Design review of a minibinder for a Burkholderia DUF3268 protein

The target was a DUF3268 family zinc-finger domain-containing protein from Burkholderia, possibly a single domain of the full protein. The site spanned several helices rich in arginine and lysine, a short strand, and loops carrying aromatic, hydrophobic and polar side chains. All structures and binding outcomes here were computed, and none was measured.

Target sequence: MTQLAEAFDRATGDKTPWNPSRRAVRRVLNPLPAPTVCRFCGGSVHIVRNSEIYGREYGEWPWAFLCRKCGAYVGMHPQTGIPLGTLADGPTRAARKRAKAAFQPLWQTRVMTRSAAYSWLAGRLGIAVGECHVGWFDVAMCDRVVEIINEGRPQ

Starting design, a 64-residue minibinder with four helices: MTEQEAYKIIEKMMKKHPKLLYADIQLKLEREFRNKVSKEDFDLIIDLFMTDYSDTDFEDAILQ

Computed backbone of the complex, before any changes:
């Protein structure tokens, strides 16, 4: 089934996660590996159209990684097969929203430069700057971001 | 172009299209700016969007 779908898409020239845009792939500097096993429940992860998640299809690149067992998912960078972040369940997605809402104003309101804000946050979290992506964080790390910001912004 | 200017461009595009997925916003930004601004400015806009907005946001576009 999957092999025939890939062959069909190649014959039409349409881009798919299995026939991605080379330009789009090269733009992703620190690509995460495609998830194959769900980190929440151990189920298999499948590449699906997002209609399986939302009940109808959305967007020009409607592909996602989905664990059908527990419902965790993550989208893809457009015209690639590369995940936007790590697989996430509802609590993880909610925590990421909170962490982003806490962090982004540090540089968006000109309190500090974007580079300084990321360097400071990465230092406080004990990770490399290149690993400081909210879309890679689990709930505990997202909560840690919020705690760090609530303890006091950098000077 | 400064990061603040790029951020405003991104926010304007997102406000104009509140129901699009962030992947679609990225495609619109690419189409609007590729070969229309310097390579440096294009890369700043797209890289800032990819890093700061798109990594968490499949669900938000649907919920609006």
């Amino acid at each position: 089934m999957t092999q025939l779908a890939e062959a069909f898409d190649r014959a039409t020239g349409d881009k798919t996660p299995w026939n991605p845009s080379r330009r789009a792939v090269r733009r992703v500097l620190n690509p995460l590996p495609a998830p194959t096993v769900c980190r929440f429940c151990g189920g298999s992860v499948h590449i699906v159209r997002n209609s399986e998640i939302y009940g109808r299809e959305y967007g020009e690149w409607p592909w996602a990684f989905l664990c059908r067992k527990c419902g965790a998912y993550v989208g893809m960078h457009p015209q690639t097969g590369i995940p936007l972040g790590t697989l996430a369940d509802g609590p993880t997605r909610a925590a990421r929203k909170r962490a982003k809402a806490a962090f982004q104003p540090l540089w968006q309101t000109r309190v500090m430069t974007r580079s300084a804000a990321y360097s400071w946050l990465a230092g406080r979290l004990g990770i490399a700057v290149g690993e400081c992506h909210v879309g890679w964080f689990d709930v505990a790390m997202c909560d840690r971001v919020v705690e760090i910001i609530n303890e006091g912004r950098p000077q | 172009m400064t990061e603040q200017e790029a951020y405003k461009i991104i926010e304007k595009m997102m406000k104009k299209h509140p129901k699009l997925l962030y992947a679609d916003i990225q495609l619109k930004l690419e189409r609007e700016f590729r070969n229309k601004v310097s390579k440096e400015d294009f890369d700043l806009i797209i890289d800032l969007f990819m890093t700061d907005y798109s990594d968490t946001d499949f669900e938000d576009a649907i919920l609006q």

Each variant was made from the parent sequence, meaning the best design up to that point, and compared with it. All swaps were in the binder.

The first variant, A23E, replaced a helix 2 alanine that rested against target P78. It was predicted to destabilize the complex severely. No reliable pose emerged, so the new contacts were unknown, but a larger, charged side chain plausibly fitted poorly against the proline.

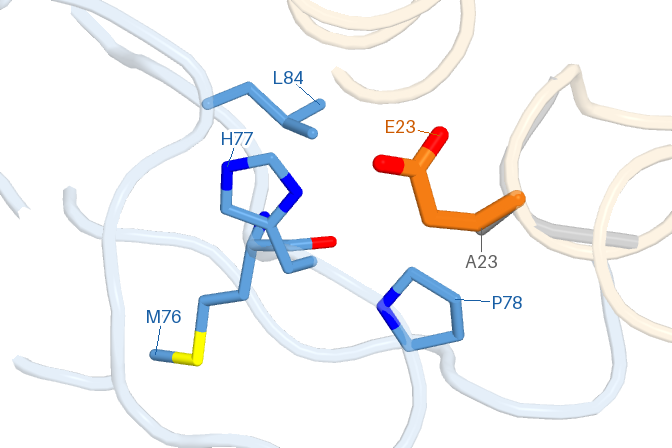
Binder swap A23E laid onto the parent's pose near target M76, H77, P78 and L84, with the old side chain gray, the new one orange and target residues blue. In every panel, a dashed line is a polar contact in that particular model; the text goes by what most predictions agree on, which may be fewer bonds.

D24E/L27P/F42W changed helices 2 and 3. Binder D24 had hydrogen-bonded to the backbone of target E60, L27 had lain against target E60, P78 and Q79, and F42 against target R27. Predicted binding diminished sharply. The pose shifted, positions 24 and 27 lost steady contact, and the tryptophan hydrogen-bonded to target E60. Proline may have distorted helix 2, though its effect was not isolated.

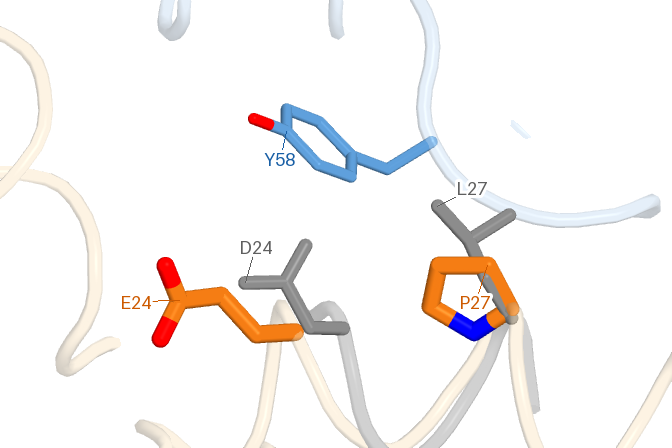
L27P and D24E near target Y58, with the old binder laid onto the new pose.

In L21D/R34K/D52S, the loop residues L21 and R34 had touched target Y58 and R23, respectively. Binder D52, in helix 3, had a salt bridge to target R114, a hydrogen bond to Y118, packing against W107 and backbone bonds to K100 and Q104. The variant was predicted to destabilize the complex. In a shifted pose, the new aspartate made no lasting contact, the lysine paired with target E60, and the serine retained only hydrogen bonds to target Q104 and R114. Losing the charge at 52 and the hydrophobic contact at 21 could both have mattered.

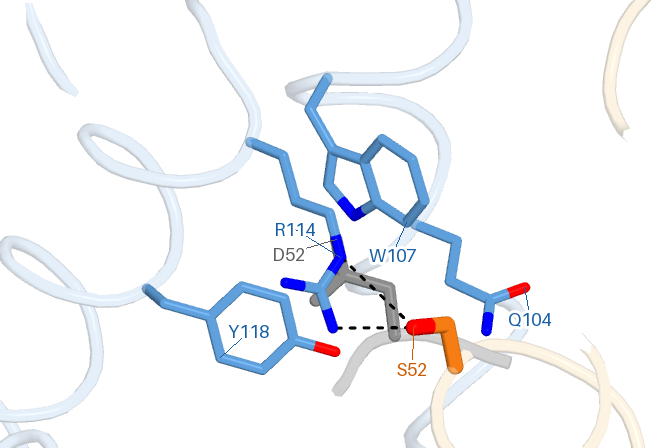
D52S with target Q104, W107, R114 and Y118.

Y7S/M50Y/D55N replaced a helix 1 tyrosine bonded to target Q108, a helix 3 methionine against target R27 and V28, and a helix 4 aspartate paired with target K100. A large drop in binding was predicted. The serine still bonded to Q108, the new tyrosine lay on target P78 and L84, and the asparagine offered K100 only a hydrogen bond. Binder L27 also left target P78, so the bulky ring may have crowded helix 2.

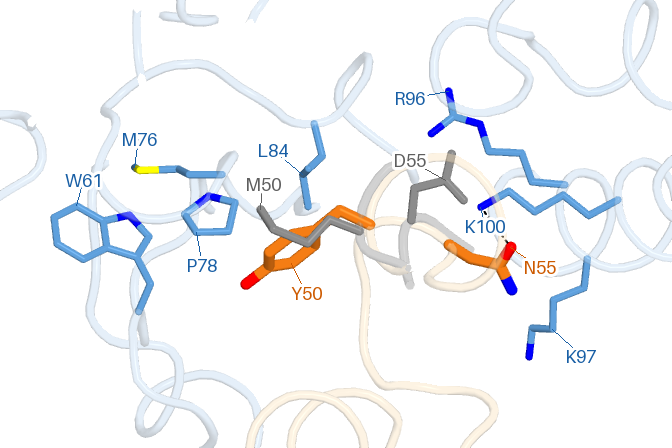
D55N and M50Y near target P78, L84 and K100, with the old binder laid onto the new pose.

L48Q/M50G removed hydrophobic side chains from helix 3, where L48 had touched target W107 and R114, and M50 target R27 and V28. The pair was predicted to diminish binding. The glutamine kept only R114, the glycine merely grazed target H77, and binder D47 lost its salt bridge to target R27. Reduced packing and glycine's tendency to loosen helices were both plausible causes.

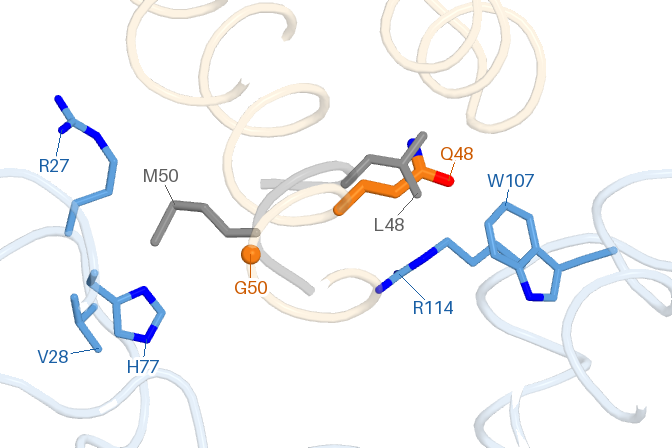
L48Q and M50G with target R27, V28, H77, W107 and R114.

M50Q/T51K/S54D altered the same methionine, a neighboring threonine that hardly reached target R114, Y118 and H133, and a loop serine that brushed target L84 and K100. This combination was predicted to stabilize the complex and became the parent sequence. Binder Q50 lay against target H77. Binder K51 extended along target Y118 and H133 to bond with the backbone of V129, and binder D54 formed a salt bridge with target K100. Turning marginal positions into real contacts probably helped, though no single swap could be credited.

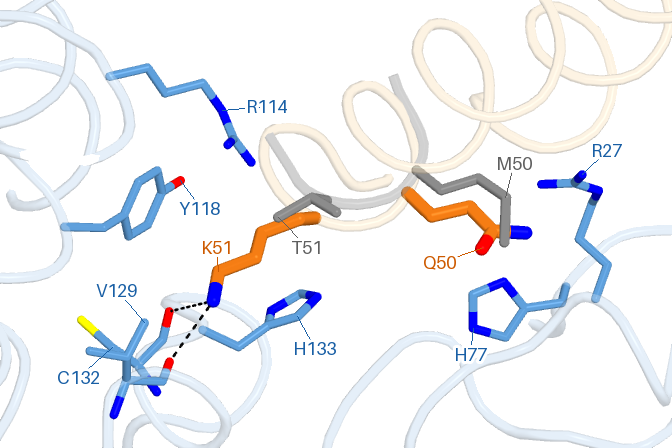
T51K and M50Q with target R27, H77, Y118, V129 and H133.

T56Y, in helix 4, replaced a threonine nestled against target R93, R96 and K97. The complex was predicted to be destabilized. The tyrosine only skimmed target G75 and L84, and binder D57 lost a salt bridge to target K100. The ring seemed too large for the threonine's place.

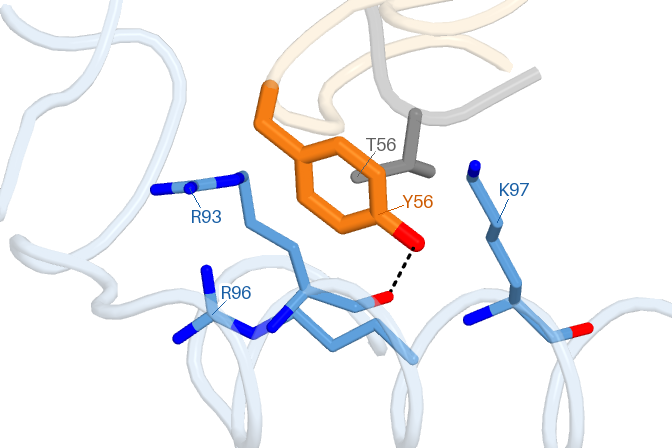
T56Y near target R93, R96 and K97, with the old binder laid onto the new pose.

E11Y/A23L combined a helix 1 position lacking stable contact with the alanine on target P78. It was predicted to diminish binding greatly. The tyrosine made no steady contact either, while the leucine reached target P78 and L84. Farther away, binder Y7 lost its bond to target Q108 and binder D47 its pairing with target R27. Together with A23E, this suggested little room at position 23, although E11Y may have contributed.

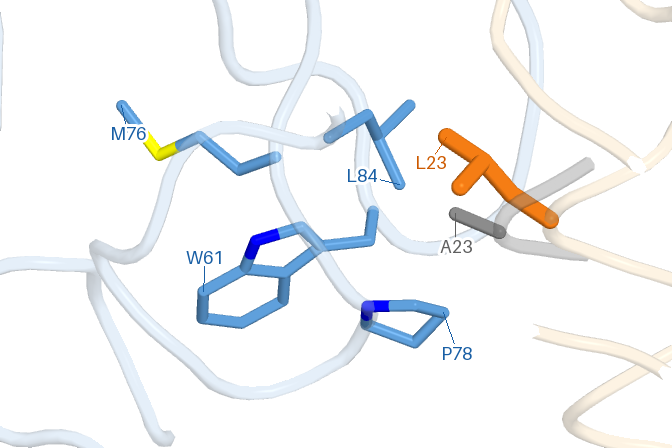
A23L with target W61, M76, P78 and L84.

D55L replaced an aspartate that, in this parent, only brushed target G75 and L84. Strong destabilization of the complex was predicted. The leucine packed against L84, but binder D54 lost target K100 and binder T56 left target R96 and K97. A hydrophobic side chain here apparently drew this stretch away from its basic partners.

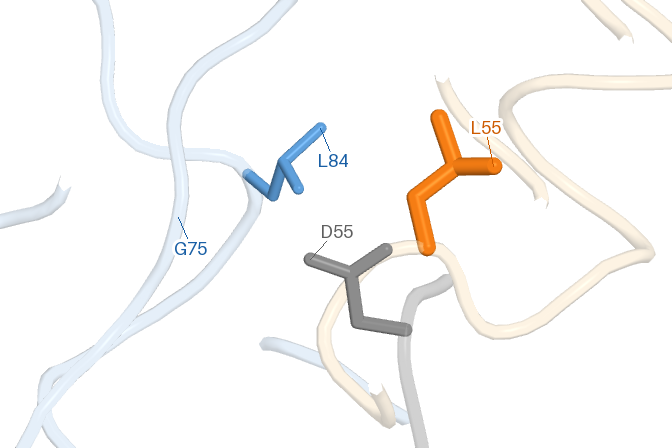
D55L with target G75 and L84.

K8E reversed the charge of a helix 1 lysine that had no steady partner. It was predicted to boost binding and was carried forward. The glutamate formed a salt bridge with target R110, and the other contacts held. That added charge pair was the likely reason for the gain.

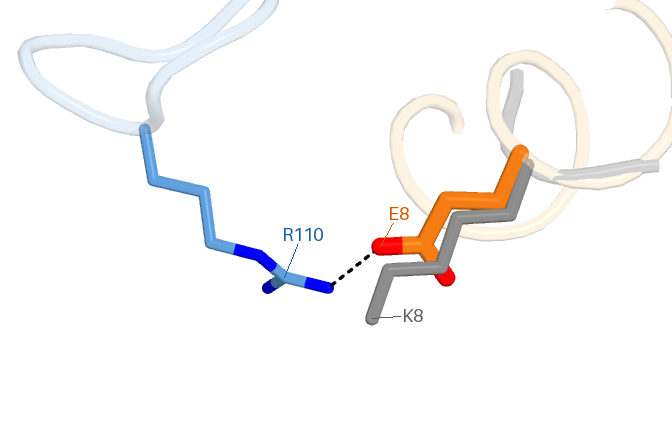
K8E with target R110.

E8P/Y22E replaced that glutamate, paired with target R110, and a helix 2 tyrosine resting on target L84. Binding was predicted to diminish. The proline scarcely touched R110, binder Q4 also left it, and the glutamate at 22 found no partner. Each swap removed a contact, and proline may also have disturbed helix 1.

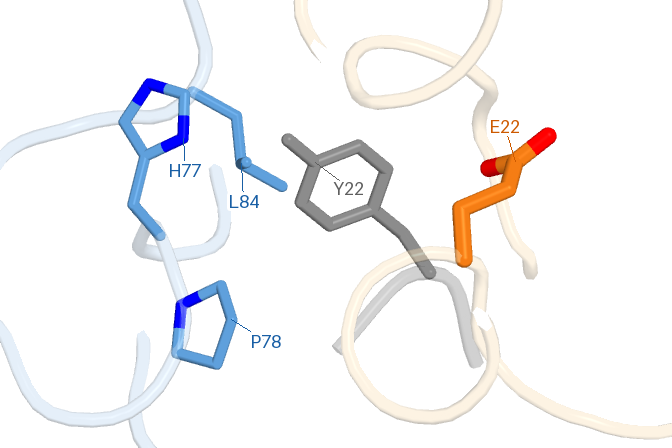
Y22E with target H77, P78 and L84.

K51A/T56D changed the lysine lying on target Y118 and H133 and the threonine against target K97. The variant was predicted to destabilize the complex heavily. The alanine barely reached the lysine's partners, and the aspartate sat loosely near target Y54, Y73, G75 and L84 instead of pairing with K97. Lost reach at 51 and displacement at 56 may both have contributed.

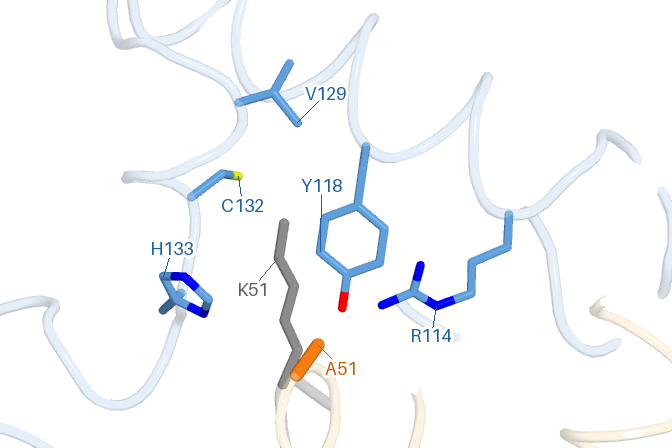
K51A with target R114, Y118, V129, C132 and H133.

In E30D/L48E, the helix 2 glutamate had been in marginal contact with target R27, and the leucine had leaned on target R114. These swaps were predicted to diminish binding. The aspartate made no steady contact. Binder E48 gained a salt bridge to target R114, but binder E3 lost its own, and the pairing of binder D47 with target R27 also disappeared. The new acid may simply have competed for an arginine that already had partners.

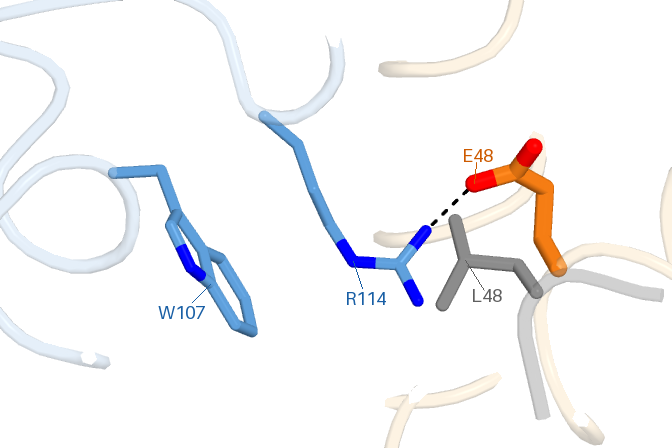
L48E with target W107 and R114.

F42V shrank the helix 3 phenylalanine that lay against target R27. On its own, it was predicted to destabilize the complex markedly. The valine had no lasting target contact, and binder L27 came off target P78. The ring probably gave the arginine a broad surface to rest on and may also have supported helix 2.

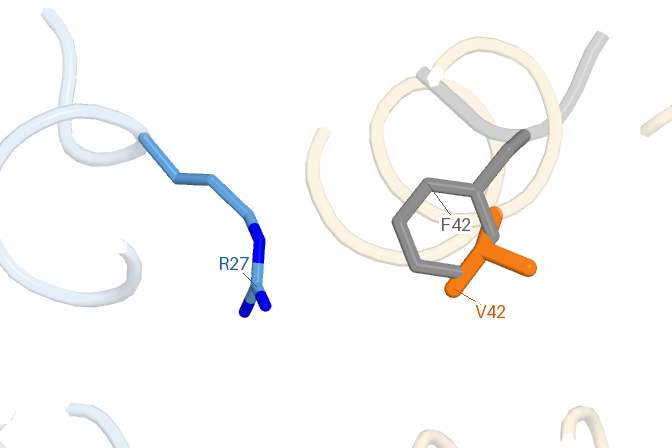
F42V with target R27.

E32K/D55E changed a helix 2 glutamate without a steady partner and the aspartate that grazed target L84. A boost in binding was predicted, and both swaps entered the parent sequence. The lysine remained out of contact, whereas binder E55 packed against target V74 and L84 and hydrogen-bonded to the backbone of G75. Glutamate's extra methylene plausibly supplied reach while keeping a polar tip that leucine lacked, though an indirect effect of E32K could not be excluded.

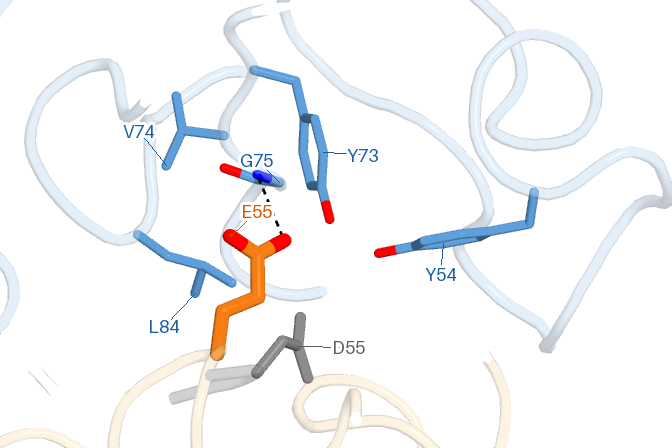
D55E with target Y54, Y73, V74, G75 and L84.

D60W replaced a helix 4 aspartate that formed a salt bridge with target K97. Predicted binding was essentially unchanged, and the parent was retained. The tryptophan lay against K97, while binder T56 lost contact with it. Packing along the lysine seemed to make up for the lost charge pair.

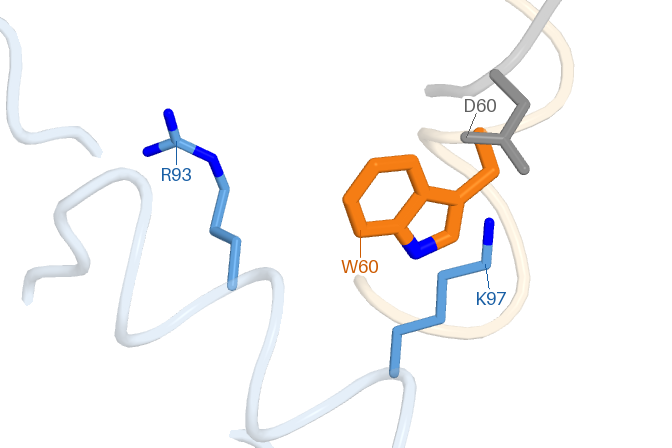
D60W with target R93 and K97.

E8W/L48W/D54E altered the glutamate paired with target R110, the leucine on target R114, and the aspartate that paired with target K100 and touched G135. The set was predicted to diminish binding steeply. Binder W8 hardly touched R110, and binder W48 lay on target R114 and S115 as binder E3 lost R114. Binder E54 turned toward target H77 and H133, leaving K100. The new contacts apparently could not offset the broken salt bridges.

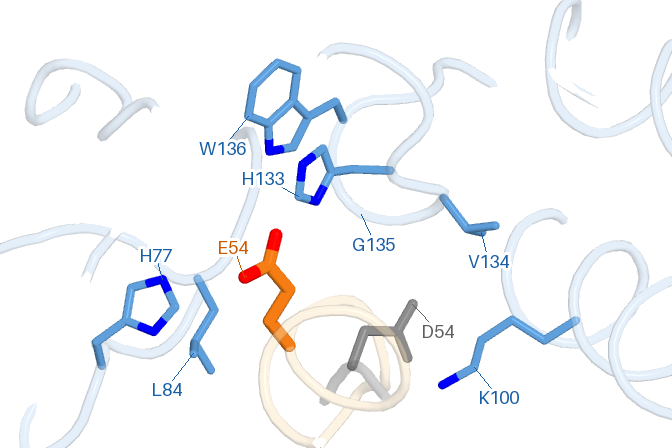
D54E with target H77, L84, K100, H133 and G135.

R34Q neutralized a loop arginine that sat against the like-charged target R23. It was predicted to leave the stability of the complex about the same and was not kept. The glutamine hydrogen-bonded to R23, and binder D47 gained contact with target L29. The contacts did not explain why relieving the apparent repulsion brought no benefit.

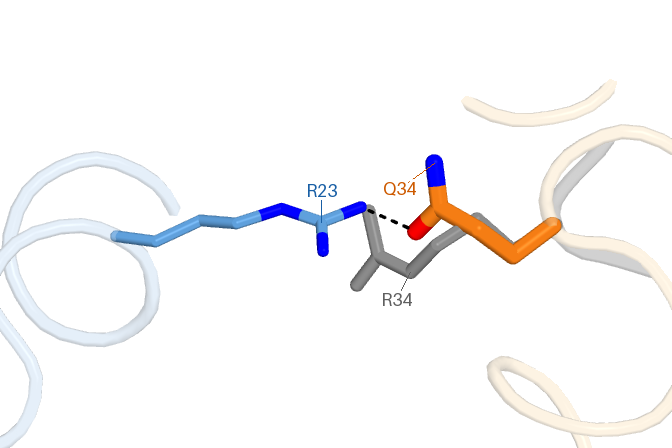
R34Q with target R23.

L27W/D52N/E55K replaced the leucine on target E60 and P78, the aspartate held among target W107, R114 and Y118, and the glutamate on target V74, G75 and L84. Severe destabilization of the complex was predicted. The variant had no dependable pose from which to read contacts. Added bulk at 27 and lost negative charge facing a basic site were plausible causes, but could not be separated.

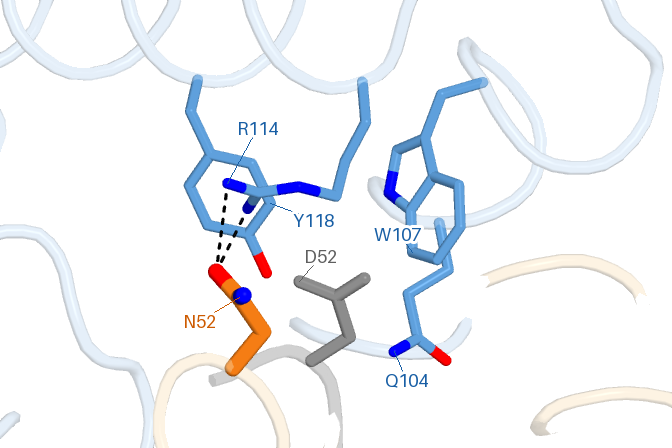
D52N with target Q104, W107, R114 and Y118.

The best design overall carried K8E/E32K/M50Q/T51K/S54D/D55E. It was predicted to boost binding greatly over the starting design, and its interface was modelled with confidence.

Final sequence: MTEQEAYEIIEKMMKKHPKLLYADIQLKLERKFRNKVSKEDFDLIIDLFQKDYDETDFEDAILQ

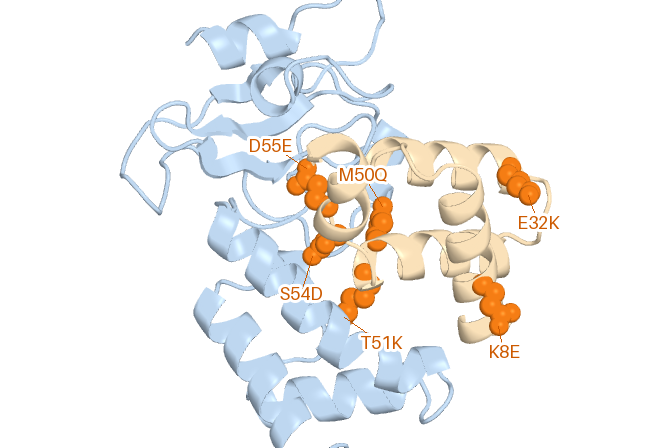
The final complex, with the target pale blue, the binder pale orange and side chains that differ from the start as orange spheres.

The predictions favored a binder that met this target's basic residues with well-placed acids. Binder E8 paired with target R110, E3 and D52 with target R114, D43 and D47 with target R27, D54 and D57 with target K100, and E59 with target R93. Of these, only E8 was tested alone. Target K97 accepted either aspartate or tryptophan at binder position 60, and binder position 34 tolerated glutamine.

Shape appeared to matter as much as charge. The predictions favored a large aromatic at binder 42 against target R27, a small residue at 23 and leucine at 27 against target P78, leucine at 48 beside target R114, and a compact threonine at 56. Long side chains with polar ends suited binder 50, 51 and 55, where glutamine reached target H77, lysine lay along target Y118, and glutamate packed on target V74 and L84 while bonding to the G75 backbone.

The clearest changes to avoid were shrinking binder F42, enlarging A23 or T56, and placing leucine at 55. Evidence from combined swaps also argued against proline or glycine in the contacting helices, neutralizing binder D52, and adding another acid near target R114. A new contact was generally not favored when it came at the cost of established ones.